# A nanobody against archaeal anthranilate phosphoribosyltransferase

How do you grip a surface where acidic and basic side chains crowd around exposed aromatic rings? That is the problem at this site on an archaeal anthranilate phosphoribosyltransferase. Charges need suitable partners or access to water, while the rings between them offer nonpolar surface to cover. All structures and outcomes here are model predictions, untested by experiment.

Target sequence: MTRAYVMLNCELGAEADVAEKLRGTDGVVDVFETIGAHDMMVVLEADNFEKAREAVTWGIQRLEKVRSTATLIRKD

Starting nanobody: QVQLVESGGGLVQAGGSLRLSCAASGSTFSLIGVGWYRQAPGKQRDFLAVIKSDGSTDYADSVKGRFTISRDNAKNTAYLQMNSLKVEDTAVYYCAAPESPYSDSLYWGQGTQVTVSS

Numbering is sequential along each chain, with no antibody scheme. The nanobody's CDR2 initially meets the target's helical K51, E54, W58 and nearby R62, while CDR3 reaches target F49, R53 and the T69 to T71 strand. Each step changes the nanobody and is compared with the parent, the best design so far.

## The edge by target F49, and CDR1

Step 1 swaps Y to E at position 102, and predicted affinity stays flat. The CDR3 tyrosine rests against target F49, whereas glutamate only grazes F49 and R53. That ring contact seems dispensable, and the parent is unchanged.

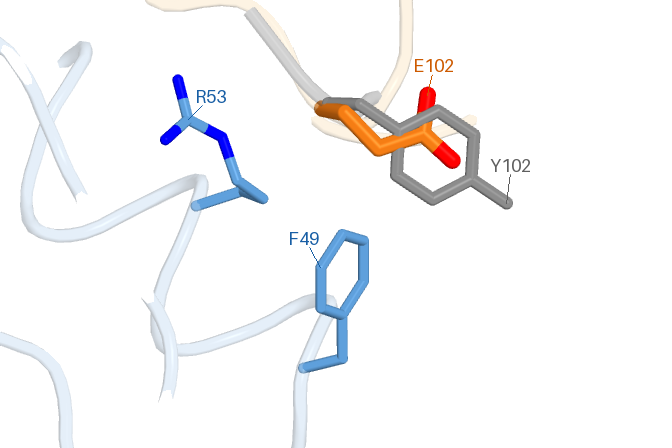
Y to E at position 102 beside target F49 and R53, with the old side chain gray, the new one orange and target residues blue. In every panel, a dashed line is a polar contact in that particular model; only those that persist from model to model count as bonds in the text.

After V to I at position 34 in step 2, the nanobody is predicted to hold on more tightly, and this becomes the parent. Both versions of this CDR1 residue just brush target W58, so the contacts don't explain the gain.

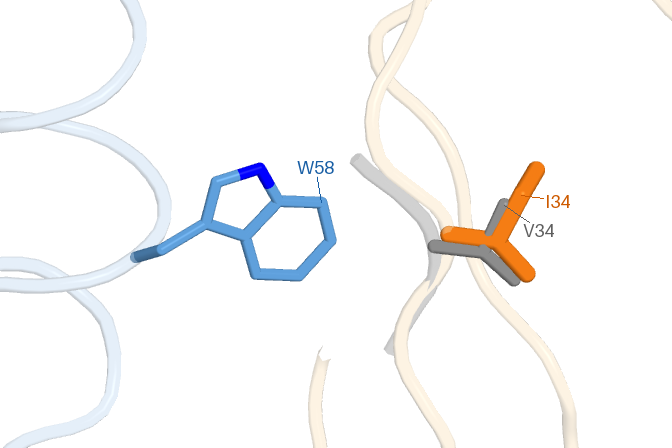
V to I at position 34, near target W58.

With Y to I at position 102 in step 3, modelled binding is about the same. Isoleucine lies against target F49 as tyrosine does. Aromatic, aliphatic and acidic side chains all seem acceptable here, and tyrosine stays.

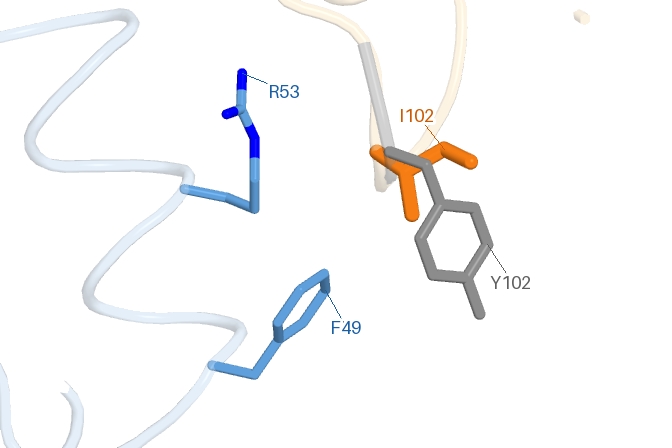
Y to I at position 102, with target F49 and R53.

## The target's helix and neighboring strand

Step 4 pairs G to D at position 35 with D to N at position 104, and computed binding ends up far worse, with no reliable placement of the nanobody. In the parent, G35 skims target W58. The nanobody's D104 forms a salt bridge with target R53 and hydrogen bonds with Q61 and the T69 to T71 strand. Losing that charge could hurt, as could crowding position 35, but the two can't be separated. Neither swap is kept.

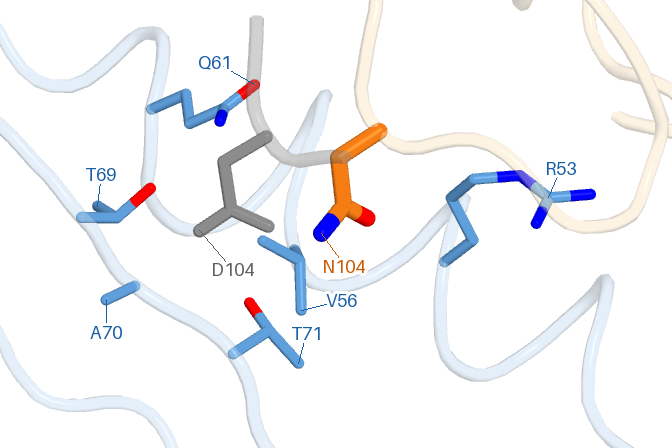
D to N at position 104, among target R53, Q61, T69, A70 and T71.

Step 5 combines S to I at position 53 with S to T at position 103, and predicted affinity stands above the parent's. In CDR2, isoleucine gives up serine's side-chain hydrogen bond to target E54, keeps the backbone one, and lies against E50 and E54. Glutamates have nonpolar stems, which may suit it. The nanobody's T103 preserves a backbone bond to target R53. Both swaps carry forward and share the credit.

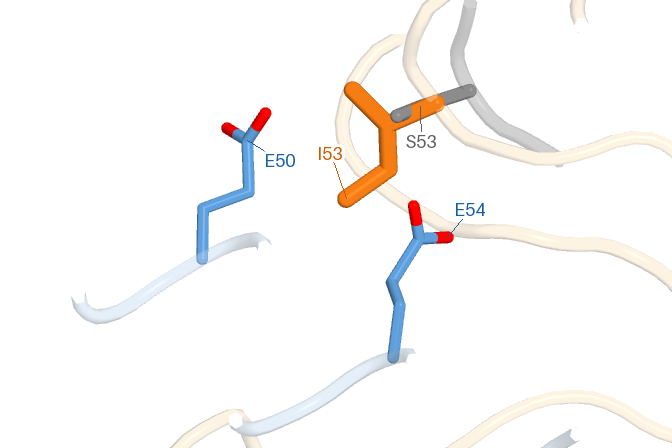
S to I at position 53, beside target E50 and E54.

The step 6 variant, K to Y at position 52 plus P to I at position 101, has higher predicted affinity and becomes the parent. Tyrosine takes over lysine's contacts with target E54 and W58, offering a broad ring in place of a flexible chain. Isoleucine keeps proline's backbone bond to target R53 and adds contact with F49. Better coverage of the aromatics is a plausible reason, though neither swap is tested alone.

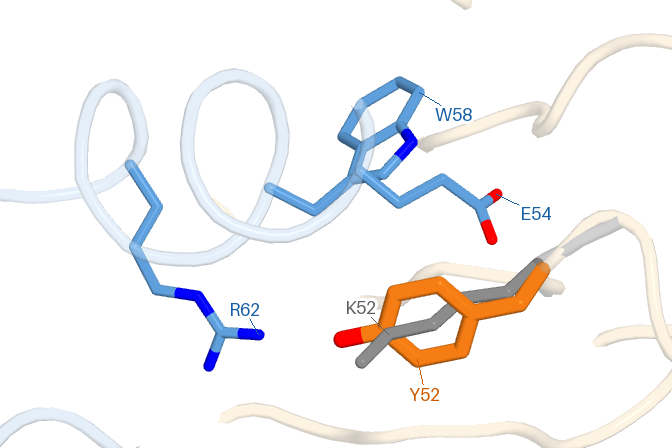
K to Y at position 52, with target E54, W58 and R62.

Step 7 swaps D to E at position 104, and computed affinity is flat, so aspartate stays. Glutamate retains the salt bridge to target R53 and most bonds to Q61 and the strand. The nanobody's I101 and T103 lose their backbone bonds to target R53, while its L106 gains contact with T57 and W58. The loop apparently adjusts to the longer acid.

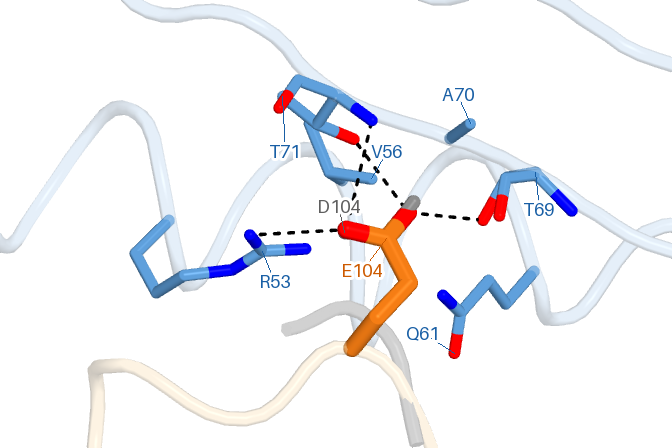
D to E at position 104, among target R53, Q61, T69, A70 and T71.

## Around target W58 and E54

After Y to W at position 52 and P to V at position 98 in step 8, the predicted hold is far looser, and no dependable pose emerges. The parent's Y52 lies on target E54 and W58, and its P98 grazes W58. A bulkier ring or a less constrained CDR3 could be responsible. Both swaps are dropped.

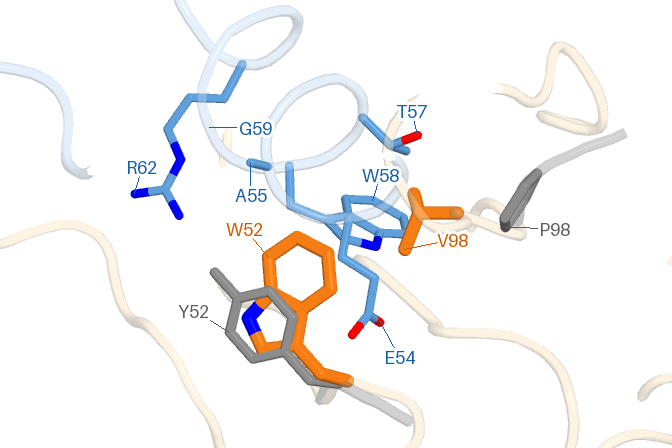
Y to W at position 52 and P to V at position 98, laid onto the parent's pose near target E54, W58 and R62.

With V to P at position 50 in step 9, modelled binding is far weaker, so valine stays. Proline still meets target W58, and the nanobody's F47 joins it there. However, nanobody Q44 loses its hydrogen bond to target E11, and nanobody D58 its salt bridge to R62. Proline lacks a backbone NH and may distort the strand supporting CDR2.

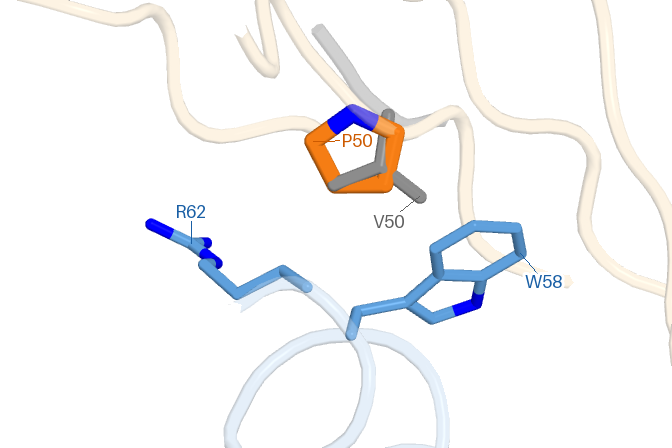
V to P at position 50, beside target W58 and R62.

As for step 10, G to Y at position 33 with I to R at position 53, predicted binding is far worse and the pose is uncertain. The parent's G33 sits just within reach of target E54 and W58, and its I53 rests on E50 and E54. Arginine looks like a partner for those acids, but tyrosine may not fit where glycine does. The cause is unresolved, and neither is kept.

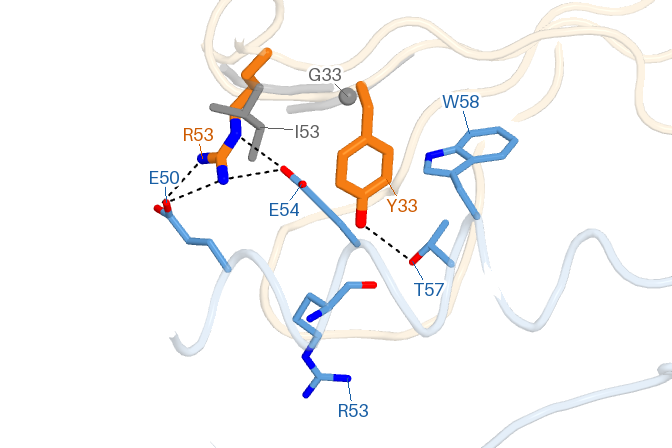
G to Y at position 33 and I to R at position 53, with target E50, E54 and W58.

Step 11 makes G to S at position 33 and V to L at position 50, and computed affinity falls far below the parent's. Serine gains packing and a hydrogen bond with target W58, and leucine touches that ring as valine does. Yet nanobody Y52 loses W58, and Q44 loses target E11. The added bulk may shift the fit, and the pair is discarded.

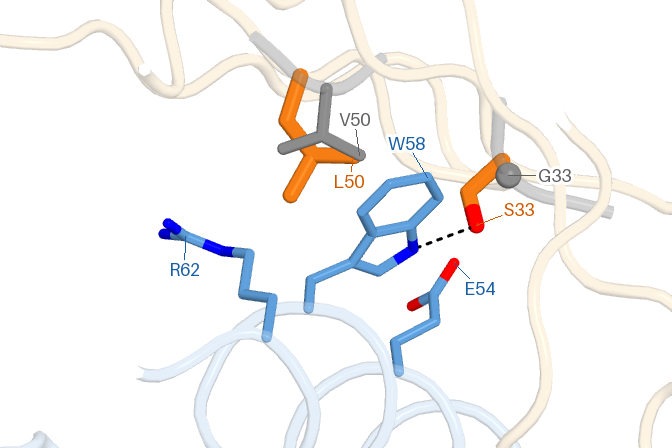
G to S at position 33 and V to L at position 50, around target E54, W58 and R62.

The step 12 variant, I to L at position 53, has similar predicted affinity, and the parent stands. Leucine keeps none of isoleucine's steady contacts with target E50 and E54, but nanobody I32 picks up target R53, E54 and W58. CDR1 may be compensating.

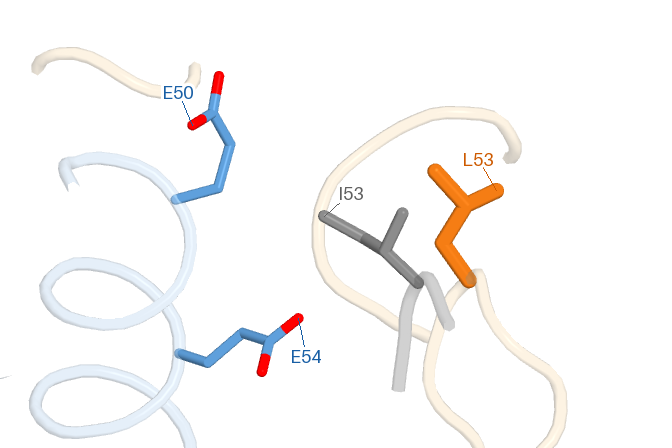
I to L at position 53, near target E50 and E54.

Step 13 swaps P to S at position 98, and predicted affinity goes down, so proline stays. Its faint contact with target W58 disappears, and nanobody I53 loses target E50 and E54. Proline may matter more for shaping CDR3 than for touching the target.

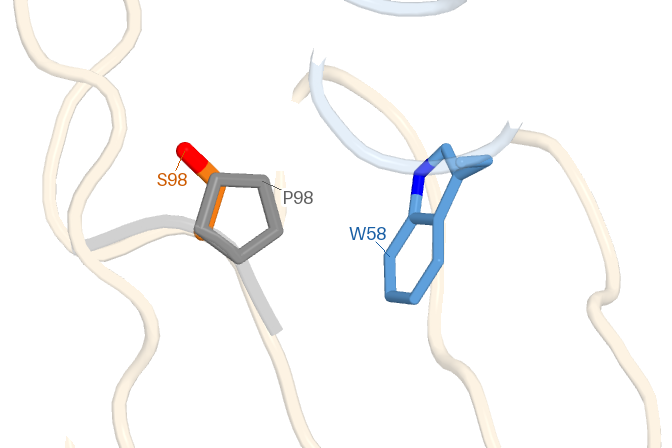
P to S at position 98, near target W58.

## The charged rim and CDR3

After D to L at position 58 in step 14, the modelled grip is far looser, and aspartate is retained. Leucine lies against target R62 but cannot replace the salt bridge, and nanobody I53 also loses its contacts. This arginine seems to want a countercharge.

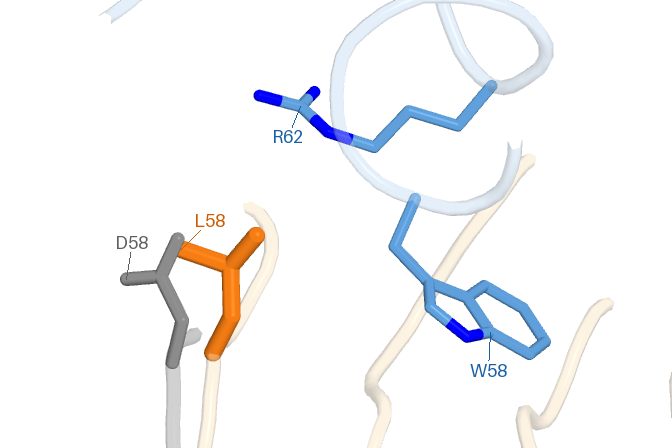
D to L at position 58, beside target W58 and R62.

With Y to G at position 52 and I to S at position 53 in step 15, predicted binding is far weaker. Glycine abandons target E54 and W58, while serine trades isoleucine's packing and backbone bond for a side-chain hydrogen bond to E54. That probably repays little of the lost surface, and the parent stands.

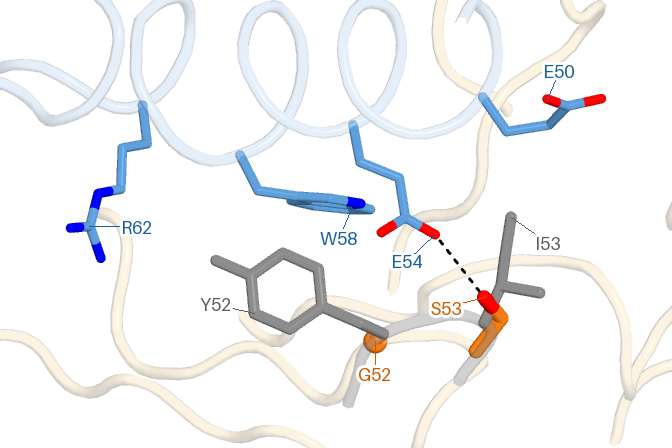
Y to G at position 52 and I to S at position 53, with target E50, E54 and W58.

As for D to T at position 104 in step 16, computed binding ends up far worse, so aspartate stays. Threonine touches target R53 and V56 and keeps the backbone bond to Q61, but loses the salt bridge and all strand contacts. Since glutamate is tolerated, a carboxylate that reaches both helix and strand appears to be what matters.

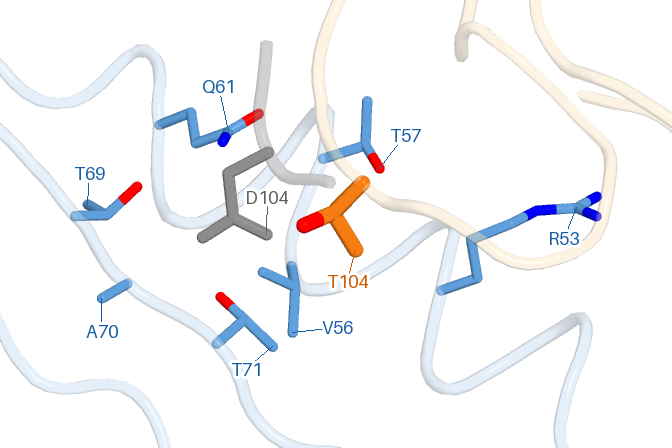
D to T at position 104, among target R53, V56, Q61, T69 and T71.

Step 17 swaps S to E at position 105, and predicted affinity rises above the parent's, so it carries forward. Neither residue contacts the target steadily. However, nanobody I101 now packs against target R53, and L106 against T57 and W58, which suggests an indirect effect on how CDR3 settles.

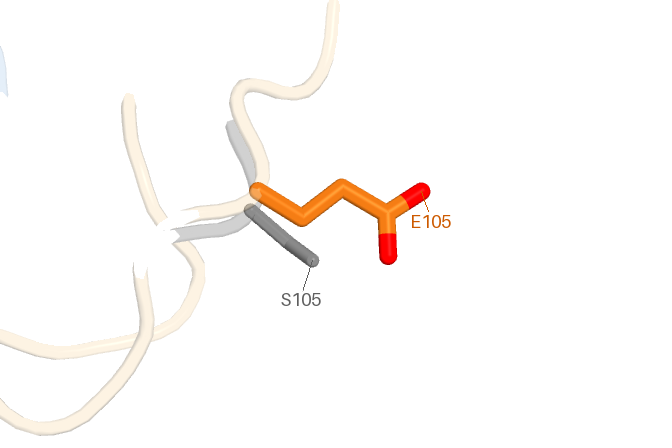
S to E at position 105, with no target residue close enough to draw.

The step 18 variant, G to V at position 35 with D to E at position 54, has far lower predicted affinity and no trustworthy pose. The parent's G35 skims target W58, and its D54 pairs with target K51. The acid keeps its charge, which casts suspicion on filling the glycine's space, though its extra length could also matter. Neither is kept.

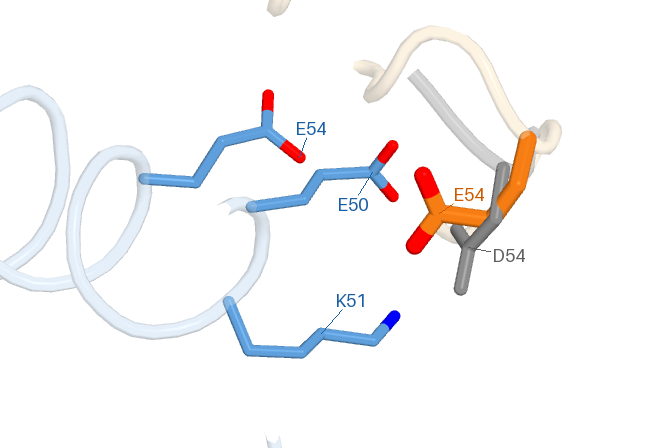
D to E at position 54, laid onto the parent's pose beside target E50, K51 and E54.

Step 19 swaps I to E at position 53, and predicted affinity drops, so isoleucine stays. Packing against target E50 and E54 gives way to a negative charge near E54, a likely repulsion. Nanobody I101 also loses its packing with target R53, and L106 loses T57 and W58.

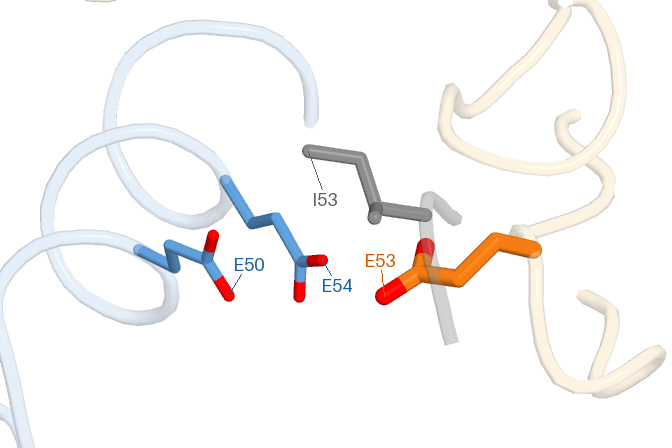
I to E at position 53, near target E50 and E54.

## What the predictions favor at this site

The best design comes from step 17 and carries I34, Y52, I53, I101, T103 and E105. It has a confidently modelled interface and is predicted to bind far better than the start.

Final nanobody: QVQLVESGGGLVQAGGSLRLSCAASGSTFSLIGIGWYRQAPGKQRDFLAVIYIDGSTDYADSVKGRFTISRDNAKNTAYLQMNSLKVEDTAVYYCAAPESIYTDELYWGQGTQVTVSS

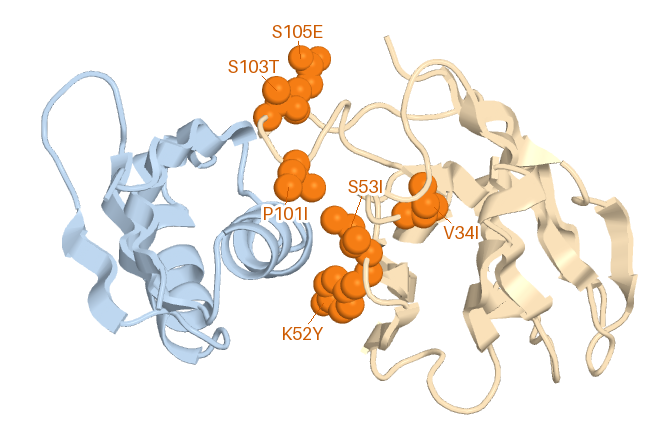
The final complex, with the target pale blue, the nanobody pale orange and side chains that differ from the start as orange spheres.

The predictions favor acids facing the target's arginines: aspartate or glutamate at nanobody position 104 for R53 and the strand, and aspartate at 58 for R62. Nanobody D54 also pairs with target K51. Between these charges they favor close packing, with nanobody V50, Y52 and L106 on target W58, I101 on F49 and R53, and isoleucine at 53 beside E50 and E54, where leucine does about as well. Nanobody I34 and E105 seem to help indirectly, and position 102 is permissive.

On the nanobody, they argue against neutralizing 58 or 104, putting an acid at 53, introducing proline at 50 or removing it at 98. Keeping glycine at 33 and 35 also looks prudent, although those positions only ever change alongside another swap.